Student: The target is a DUF3846 domain-containing protein from Eubacteriales.

Target sequence: MKEMIRCLVCRPEKVTFGMKEFLIWERDLDEKLMCRTIPYDTMVLAYPEAYDEKTGDMTAPEIQEITGSMKGNLIIWDRQRTMFRVELFDYEENVGSIFMRLADQIPFAFLGSTPWMQIQDDQDFAEMLRMISLYKNLNPQCYD

Starting binder: MSSRELSEEELEEFLESLSEETREEVEKEVDDFLSEDPSFPSKLKVKIKDGDKSYKLYVGYFPPGGILFLLREVQ

Structure prediction before any mutation:
């Protein structure tokens, strides 16, 4: 069965780092502050995407090029193949800094974009999930 | 056909089963990826076509020092 990709755009007033989850605070139509959560343990891939002034496009830099000063959006993929685009271009903190803080909370997730992570290939996504599962099973406590 | 996890030794045996040109291309791509030694988990997918056979090799790097290889034959 082909797994569908879901895209959710989030325009937060604030993002916060909870103990077990990333919290996205948005205003609804009644100006009520609502919270969307993404548990860290459901995250499989994360990276920033930044505006490139030379091309006029949003691009995802190579992992070695990610800096704390980048501005743009935070991209998070979860185990259900949902892509969260968290718009942070006008946010008080740079997306690069927020990404680096997120990275500390998701040690089993892949970070940065790669060519195959942009593919809508069900097998490639399943193999990514399998890699994460295999790595978790190699937890040092289990093999000591 | 599901992928299988390869040890480093099993990966070398697989690579030796390929034509020399294909093996050298795959080895270069994997070596270039691993030499970056990033501080974050990273992954590489290598599409391999050798004669009538096609494979996908998935390489996962989980710092510090964690490396996984998964191989799948594709058709």
């Amino acid at each position: 069965m082909k797994e569908m990709i879901r895209c959710l755009v989030c325009r937060p007033e604030k993002v916060t780092f909870g103990m077990k989850e990333f919290l996205i605070w948005e205003r609804d139509l009644d100006e009520k502050l609502m919270c969307r959560t993404i548990p860290y343990d459901t995250m499989v891939l994360a990276y920033p995407e930044a505006y490139d002034e030379k091309t006029g496009d949003m691009t995802a830099p190579e992992i070695q090029e990610i800096t704390g000063s980048m501005k743009g959006n935070l991209i998070i993929w979860d185990r259900q193949r949902t892509m969260f685009r968290v718009e942070l271009f006008d946010y008080e903190e740079n997306v690069g800094s927020i990404f680096m803080r997120l990275a500390d909370q998701i040690p089993f997730a892949f970070l940065g974009s790669t060519p195959w992570m942009q593919i809508q290939d069900d097998q490639d996504f399943a193999e990514m999930l399998r890699m994460i599962s295999l790595y978790k099973n190699l937890n040092p406590q289990c093999y000591d | 056909m599901s992928s299988r996890e390869l040890s480093e030794e099993e990966l070398e045996e697989f690579l030796e089963s390929l034509s020399e040109e294909t093996r050298e291309e795959v080895e270069k791509e994997v070596d270039d990826f691993l030499s970056e030694d990033p501080s974050f988990p990273s992954k590489l997918k290598v599409k391999i076509k050798d004669g009538d056979k096609s494979y996908k090799l998935y390489v996962g790097y989980f710092p510090p020092g964690g490396i996984l290889f998964l191989l799948r034959e594709v058709q």

Tutor: All structures and binding effects here come from a model, and none has been measured.

Student: What happens with lysine in place of the binder's Tyr58 and phenylalanine in place of Gly60?

Tutor: The pair is predicted to weaken binding. Tyr58, on the second strand, hydrogen-bonds to the target's Asp124 and lies against Glu127 and Met131, while Gly60 only grazes Met131. The model cannot place the variant reliably, so its contacts are unknown and neither swap can be singled out. The starting design remains our template, the best so far, on which each step builds.

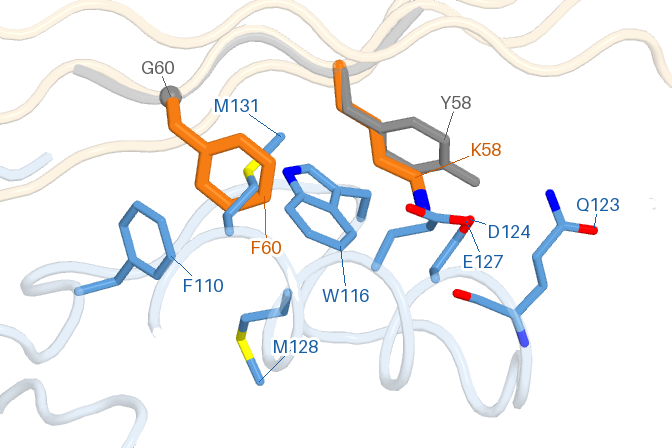
Lys58 and Phe60 laid onto the starting pose near the target's Asp124, Glu127 and Met131, with old side chains gray, new ones orange and target residues blue. Only one of the repeated predictions is pictured each time, with dashes for its possible hydrogen bonds; the description keeps to bonds found in a majority of the models.

Student: And isoleucine in place of Phe62, with glutamine in place of Arg72?

Tutor: By the model, this variant is less likely to bind. Phe62 rests on the target's Phe110, Met131 and Tyr135, and Arg72 touches its Gln123. Isoleucine may cover that hydrophobic patch less well than a ring, but the new pose is uncertain and two residues have changed.

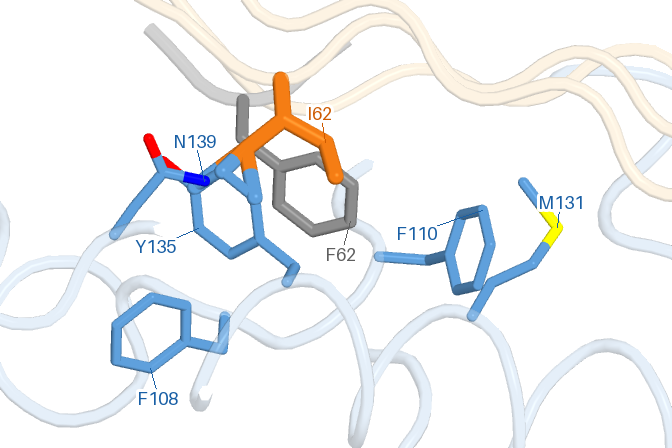
Isoleucine in place of Phe62, near the target's Phe110, Met131 and Tyr135.

Student: What about serine in place of Pro41?

Tutor: Predicted binding weakens. Pro41 sits in a binder loop against the target's Ala109 and Phe110, with a backbone-to-backbone hydrogen bond to Leu111. Proline's rigidity may help hold the loop in this template, though no dependable pose shows what serine does instead.

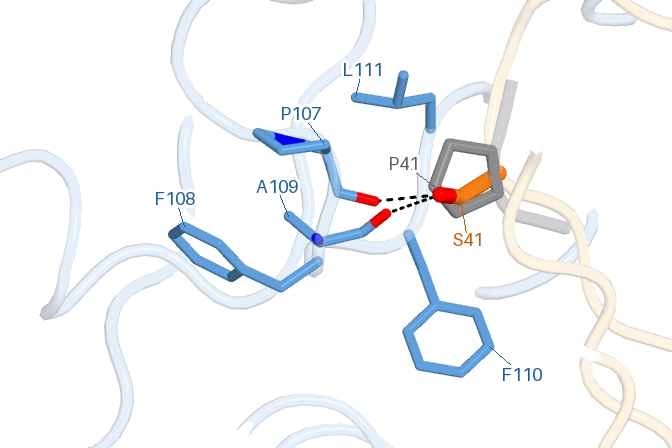
Serine in place of Pro41, beside the target's Ala109, Phe110 and Leu111.

Student: How about arginine in place of Tyr58 and phenylalanine in place of Leu68?

Tutor: Together they make binding less likely in the model. Leu68, on the third strand, nestles against the target's Met131, Leu134 and Tyr135. Arginine might seem suited to the acidic residues around Tyr58, and phenylalanine keeps position 68 hydrophobic, but the binder's placement becomes uncertain and the cause stays open.

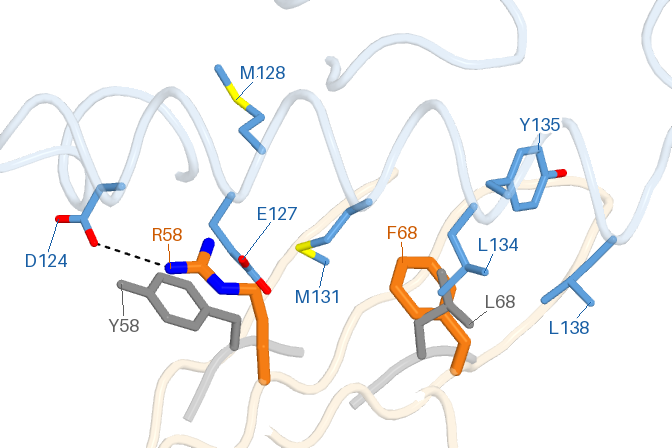
Arg58 and Phe68 with the target's Asp124, Glu127, Met131, Leu134 and Tyr135.

Student: Suppose we put isoleucine in place of Pro41.

Tutor: That is predicted to weaken binding, again without a trustworthy pose. Isoleucine could in principle keep proline's nonpolar contact with the target's Ala109 and Phe110, so I infer that hydrophobicity alone is not enough here.

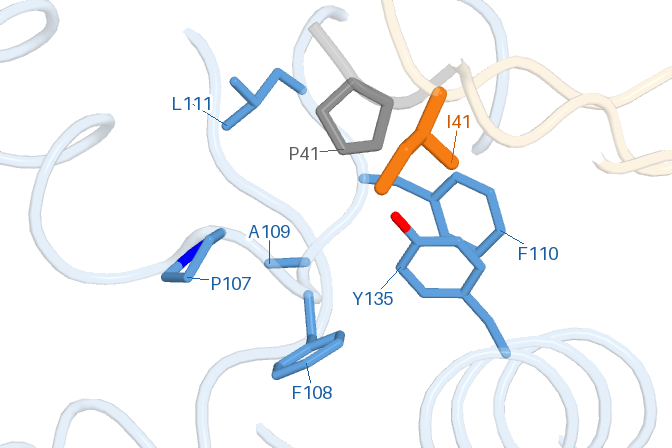
Isoleucine in place of Pro41, near the target's Ala109, Phe110 and Leu111.

Student: What do tyrosine in place of Ser3 and lysine in place of Glu36 do?

Tutor: The model rates the binder less likely to bind. Ser3 hydrogen-bonds to the target's Glu127 and Arg130, whereas Glu36, in the binder's second helix, has no lasting contact. A bulky ring could disturb serine's short-range bonds, but the variant's pose is unresolved, and the charge reversal could also matter.

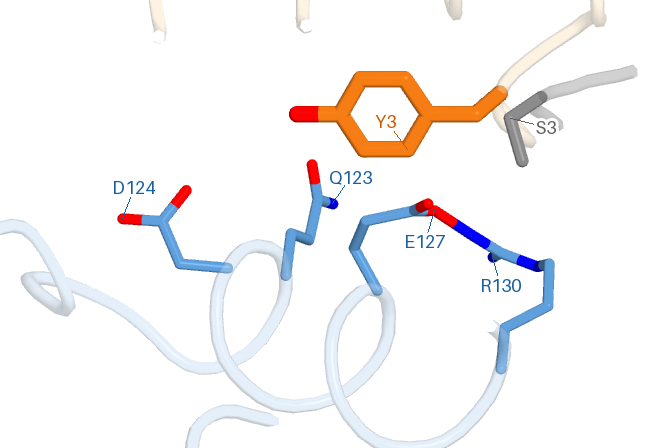
Tyrosine in place of Ser3, near the target's Glu127 and Arg130.

Student: And methionine in place of Leu70?

Tutor: Weaker binding is predicted. Leu70, on the third strand, leans on the target's Met131. Methionine is also hydrophobic, but unbranched and more flexible, so leucine's shape may count. With no reliable pose, that remains a guess.

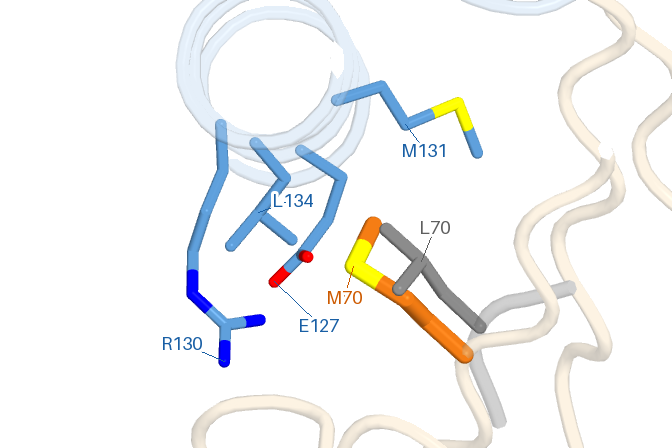
Methionine in place of Leu70, beside the target's Met131 and Leu134.

Student: What about tyrosine in place of Arg4 and alanine in place of Lys56?

Tutor: These swaps are predicted to weaken binding, so the template is still the starting design. Arg4 only brushes the target's Arg130, but Lys56 forms salt bridges with its Asp121 and Asp124, which alanine cannot make. That loss is a plausible cause, although it is not isolated and the new pose is uncertain.

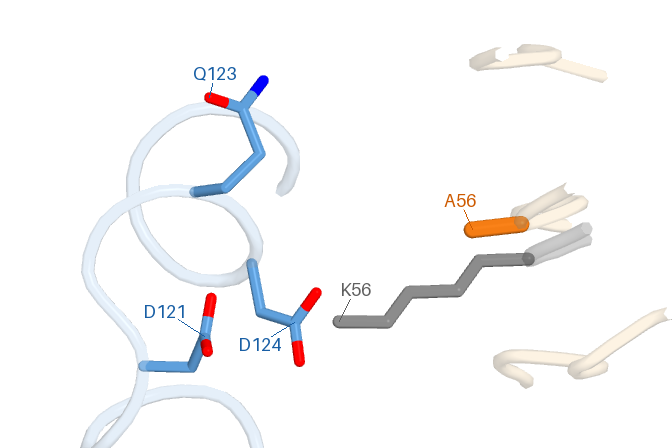
Alanine in place of Lys56, near the target's Asp121 and Asp124.

Student: What happens with leucine in place of Lys43 and alanine in place of Leu44?

Tutor: This pair is predicted to strengthen binding greatly, and it becomes the template. On the first strand, Lys43 lies against the target's Phe110 and Met128. Leu43 keeps those contacts and adds Met131, plausibly suiting this greasy patch better than a charged residue. Ala44 skims the target's Gln118, where Leu44 had no steady partner.

Nearby, the binder's Lys45 gains hydrogen bonds to the target's Gln118 backbone and Gln120, and Lys47 also bonds to Gln120. Pro41 loses its backbone bond and Tyr58 its contact with Met131. The credit belongs to the two swaps jointly.

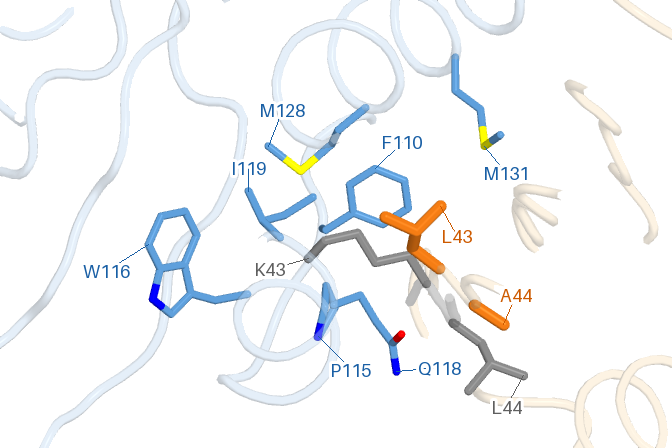
Leu43 and Ala44 with the target's Phe110, Gln118, Met128 and Met131.

Student: And glutamate in place of Val59?

Tutor: Predicted binding is essentially unchanged, so Val59 stays. Either residue makes only glancing contact with the target's Met131, which may be why a charge is tolerated. The binder's Phe62 picks up a contact with the target's Ile132, to no clear benefit.

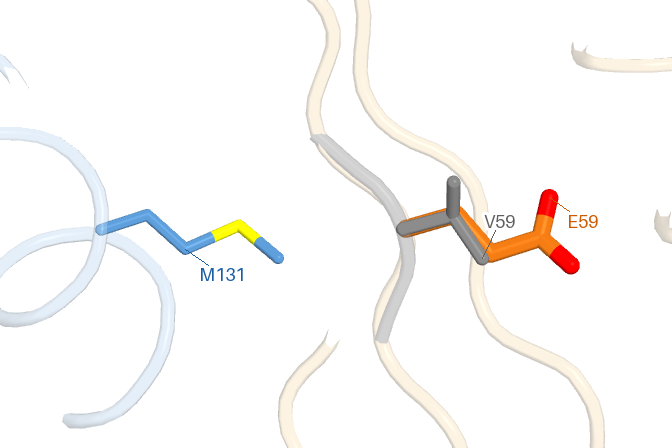
Glutamate in place of Val59, near the target's Met131.

Student: How about isoleucine in place of Gly66?

Tutor: The binder is more likely to bind, by the model, and Ile66 joins the template. Glycine, on the third strand, has no steady contact, whereas isoleucine reaches the target's Tyr135. Covering more of that ring probably helps. Pro41 also regains its backbone bond to the target's Leu111, while Leu43 loses touch with Met131.

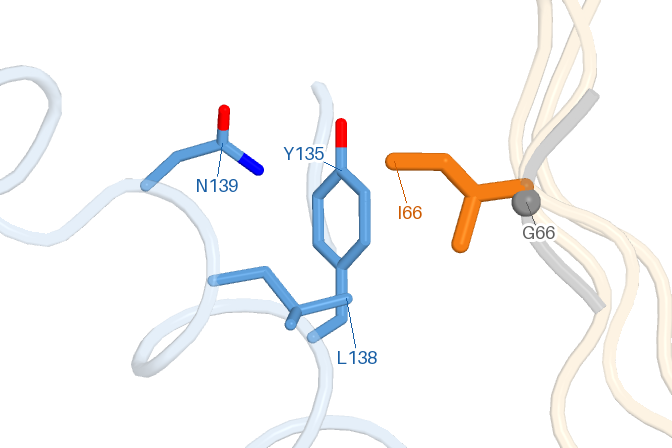
Isoleucine in place of Gly66, beside the target's Tyr135, Leu138 and Asn139.

Student: What about serine in place of both Met1 and Pro41?

Tutor: Binding is predicted to strengthen, and both swaps enter the template. Position 1 makes no lasting contact before or after. Ser41 gives up the target's Ala109, keeps Phe110 and the backbone bond to Leu111, and adds a hydrogen bond to the backbone of Pro107. The binder's Phe40 now reaches the target's Met100 and Ala103, and Phe62 reaches Phe108.

Serine alone at 41 was unfavorable in the starting design. The intervening swaps may have seated the loop so that a hydroxyl is useful, but a contribution from Ser1 cannot be excluded.

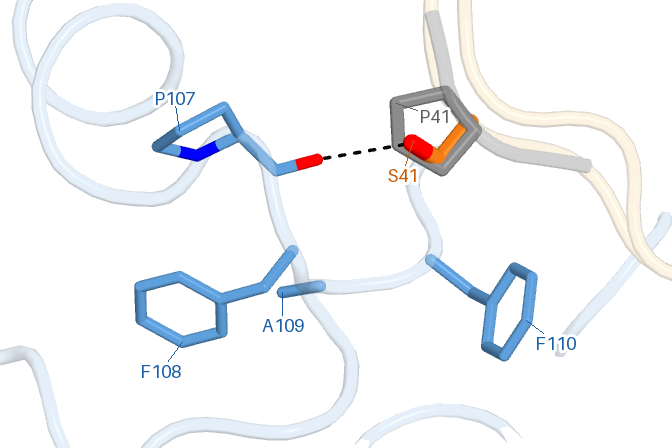
Serine in place of Pro41, with the target's Pro107, Phe108, Ala109 and Phe110.

Student: Suppose we put tyrosine in place of Leu43 and isoleucine in place of Pro64.

Tutor: The model predicts weaker binding, so the template stands. Tyr43 keeps the target's Phe110 and Met128, spreads to Pro115, Gln118, Ile119, Glu127 and Met131, and hydrogen-bonds to the backbones of Asp124 and Met128. Position 64 stays clear of the target, and the binder's Phe40 loses Met100. These contacts don't readily explain the result: the large ring may shift the fit, or the loop may need Pro64.

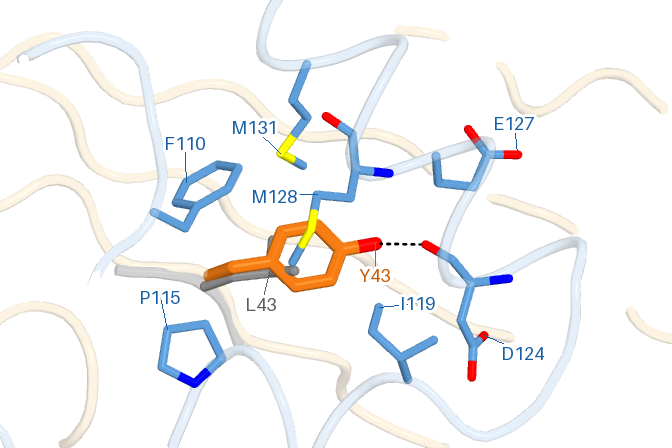
Tyrosine in place of Leu43, among the target's Phe110, Pro115, Ile119, Asp124 and Met128.

Student: And glutamine in place of Leu43, with arginine in place of Pro63?

Tutor: That variant is far less likely to bind, according to the model. Gln43 still meets the target's Phe110 and Met128 and adds hydrogen bonds to Gln118, but the binder's Lys45 loses its own bonds to Gln118. Pro63 only grazes the target's Tyr135, whereas Arg63 hydrogen-bonds to it and to the backbone of Ala103, which Phe40 no longer touches. A polar group in the greasy patch may be costly, as may losing the proline.

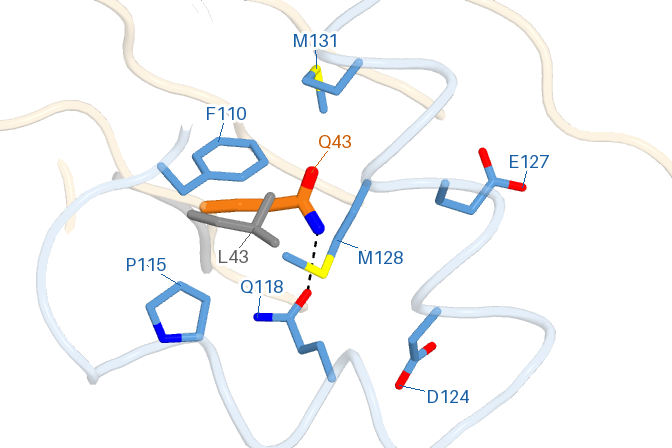
Glutamine in place of Leu43, near the target's Phe110, Gln118 and Met128.

Student: What does glutamate in place of Ser2 do?

Tutor: It makes no real difference to predicted binding, and Ser2 is kept. Neither residue holds a steady contact, so the new charge apparently finds no partner.

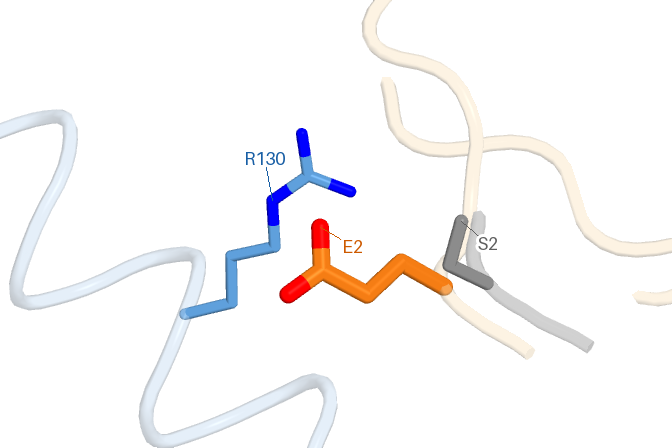
Glutamate in place of Ser2, with the target's Arg130.

Student: And valine in place of Phe62?

Tutor: This is predicted to weaken binding sharply. Phe62 spans the target's Phe108, Phe110, Met131 and Tyr135, while valine reaches only Tyr135. The binder's Phe40 also loses Met100 and Ala103, and Ser41 its bond to Pro107. Since this swap comes alone, it suggests that the ring both fills the patch and steadies the nearby loop, consistent with the earlier isoleucine variant.

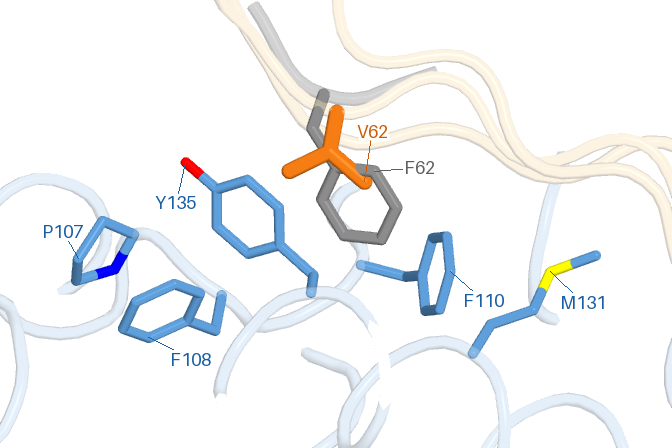
Valine in place of Phe62, near the target's Phe108, Phe110, Met131 and Tyr135.

Student: What about glutamine in place of Ser3 and threonine in place of Tyr58?

Tutor: By the model, binding becomes much less likely. Gln3 merely brushes the target's Glu127 and Arg130, where serine makes hydrogen bonds. Thr58 bonds to Glu127 and touches Met131, but lacks tyrosine's hold on Asp124. The binder's Lys56 also loses its salt bridge to Asp121. The polar network seems to loosen, though either swap could be responsible.

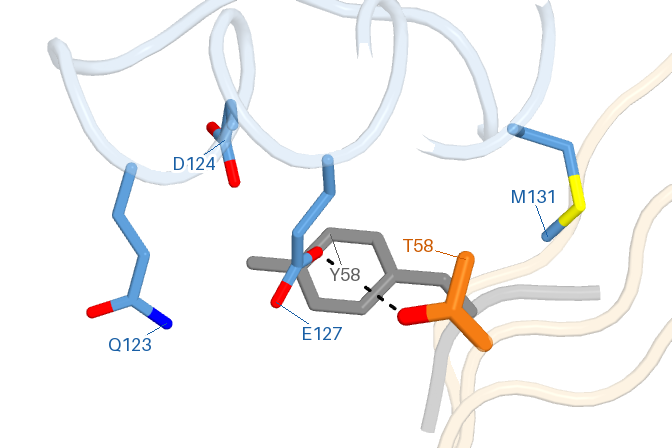
Threonine in place of Tyr58, near the target's Asp124, Glu127 and Met131.

Student: And methionine in place of Ser41?

Tutor: Predicted binding weakens, and Ser41 stays. Met41 keeps the backbone bond to the target's Leu111 and touches Phe108, Ala109, Phe110 and Tyr135, but loses the hydrogen bond to Pro107. The binder's Phe40 comes off Met100 and Ala103, and Phe62 off Phe108. The longer side chain seems to gain contacts at its neighbors' expense.

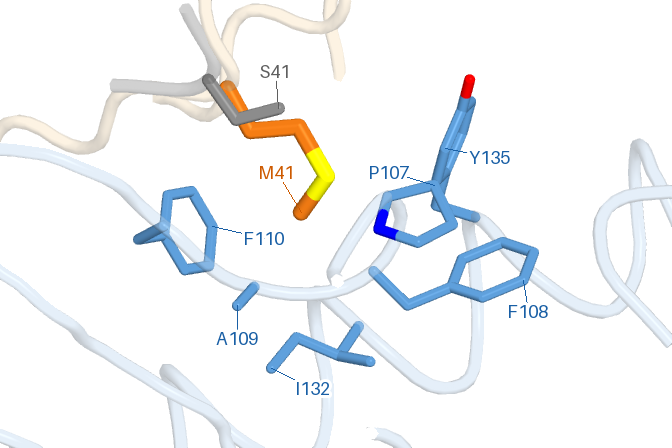
Methionine in place of Ser41, among the target's Pro107, Phe108, Phe110 and Tyr135.

Student: Which design comes out best overall?

Tutor: The template carrying Ser1, Ser41, Leu43, Ala44 and Ile66. It is predicted to bind far more strongly than the start, with a confidently modelled interface.

Final binder: SSSRELSEEELEEFLESLSEETREEVEKEVDDFLSEDPSFSSLAKVKIKDGDKSYKLYVGYFPPGIILFLLREVQ

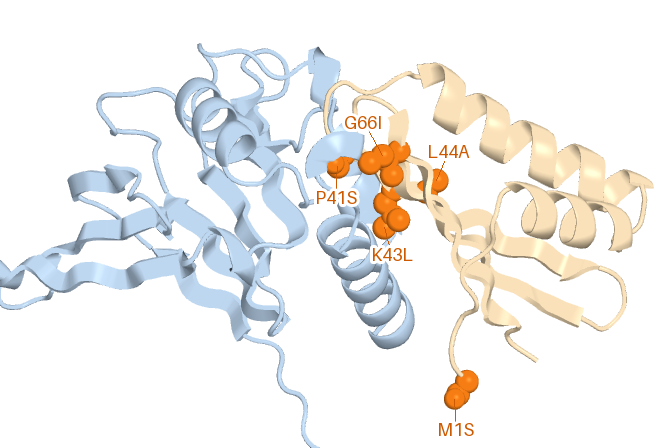
The final complex, with the target pale blue, the binder pale orange and side chains that differ from the start as orange spheres.

Student: So what does this target want from a binder?

Tutor: The predictions favor hydrophobic cover over the target's Phe110, Met128, Met131 and Tyr135. On the binder, that means an aromatic ring at 62, leucine at 43 alongside Ala44, isoleucine at 66, and leucines at 68 and 70. Phe40, never swapped, extends the cover to the target's Ile63, Met100, Ala103 and Leu111. Position 41 does best with a compact residue: proline at first, serine in the later template.

At the polar edge, the favored design has Lys45 and Lys56 pairing with the target's aspartates, Tyr58 bonding to Asp124, Arg72 pairing with Glu127, and Ser3 bonding to Glu127 and Arg130. The evidence here is looser, since these residues changed only in pairs, if at all.

The model argues against shrinking Phe62, putting bulky hydrophobic residues at 41 or using methionine at 70. Less certainly, it disfavors replacing Tyr58 or putting charged, polar or large side chains at 43. Extra contacts at one position do not ensure better predicted binding, especially when neighbors lose theirs.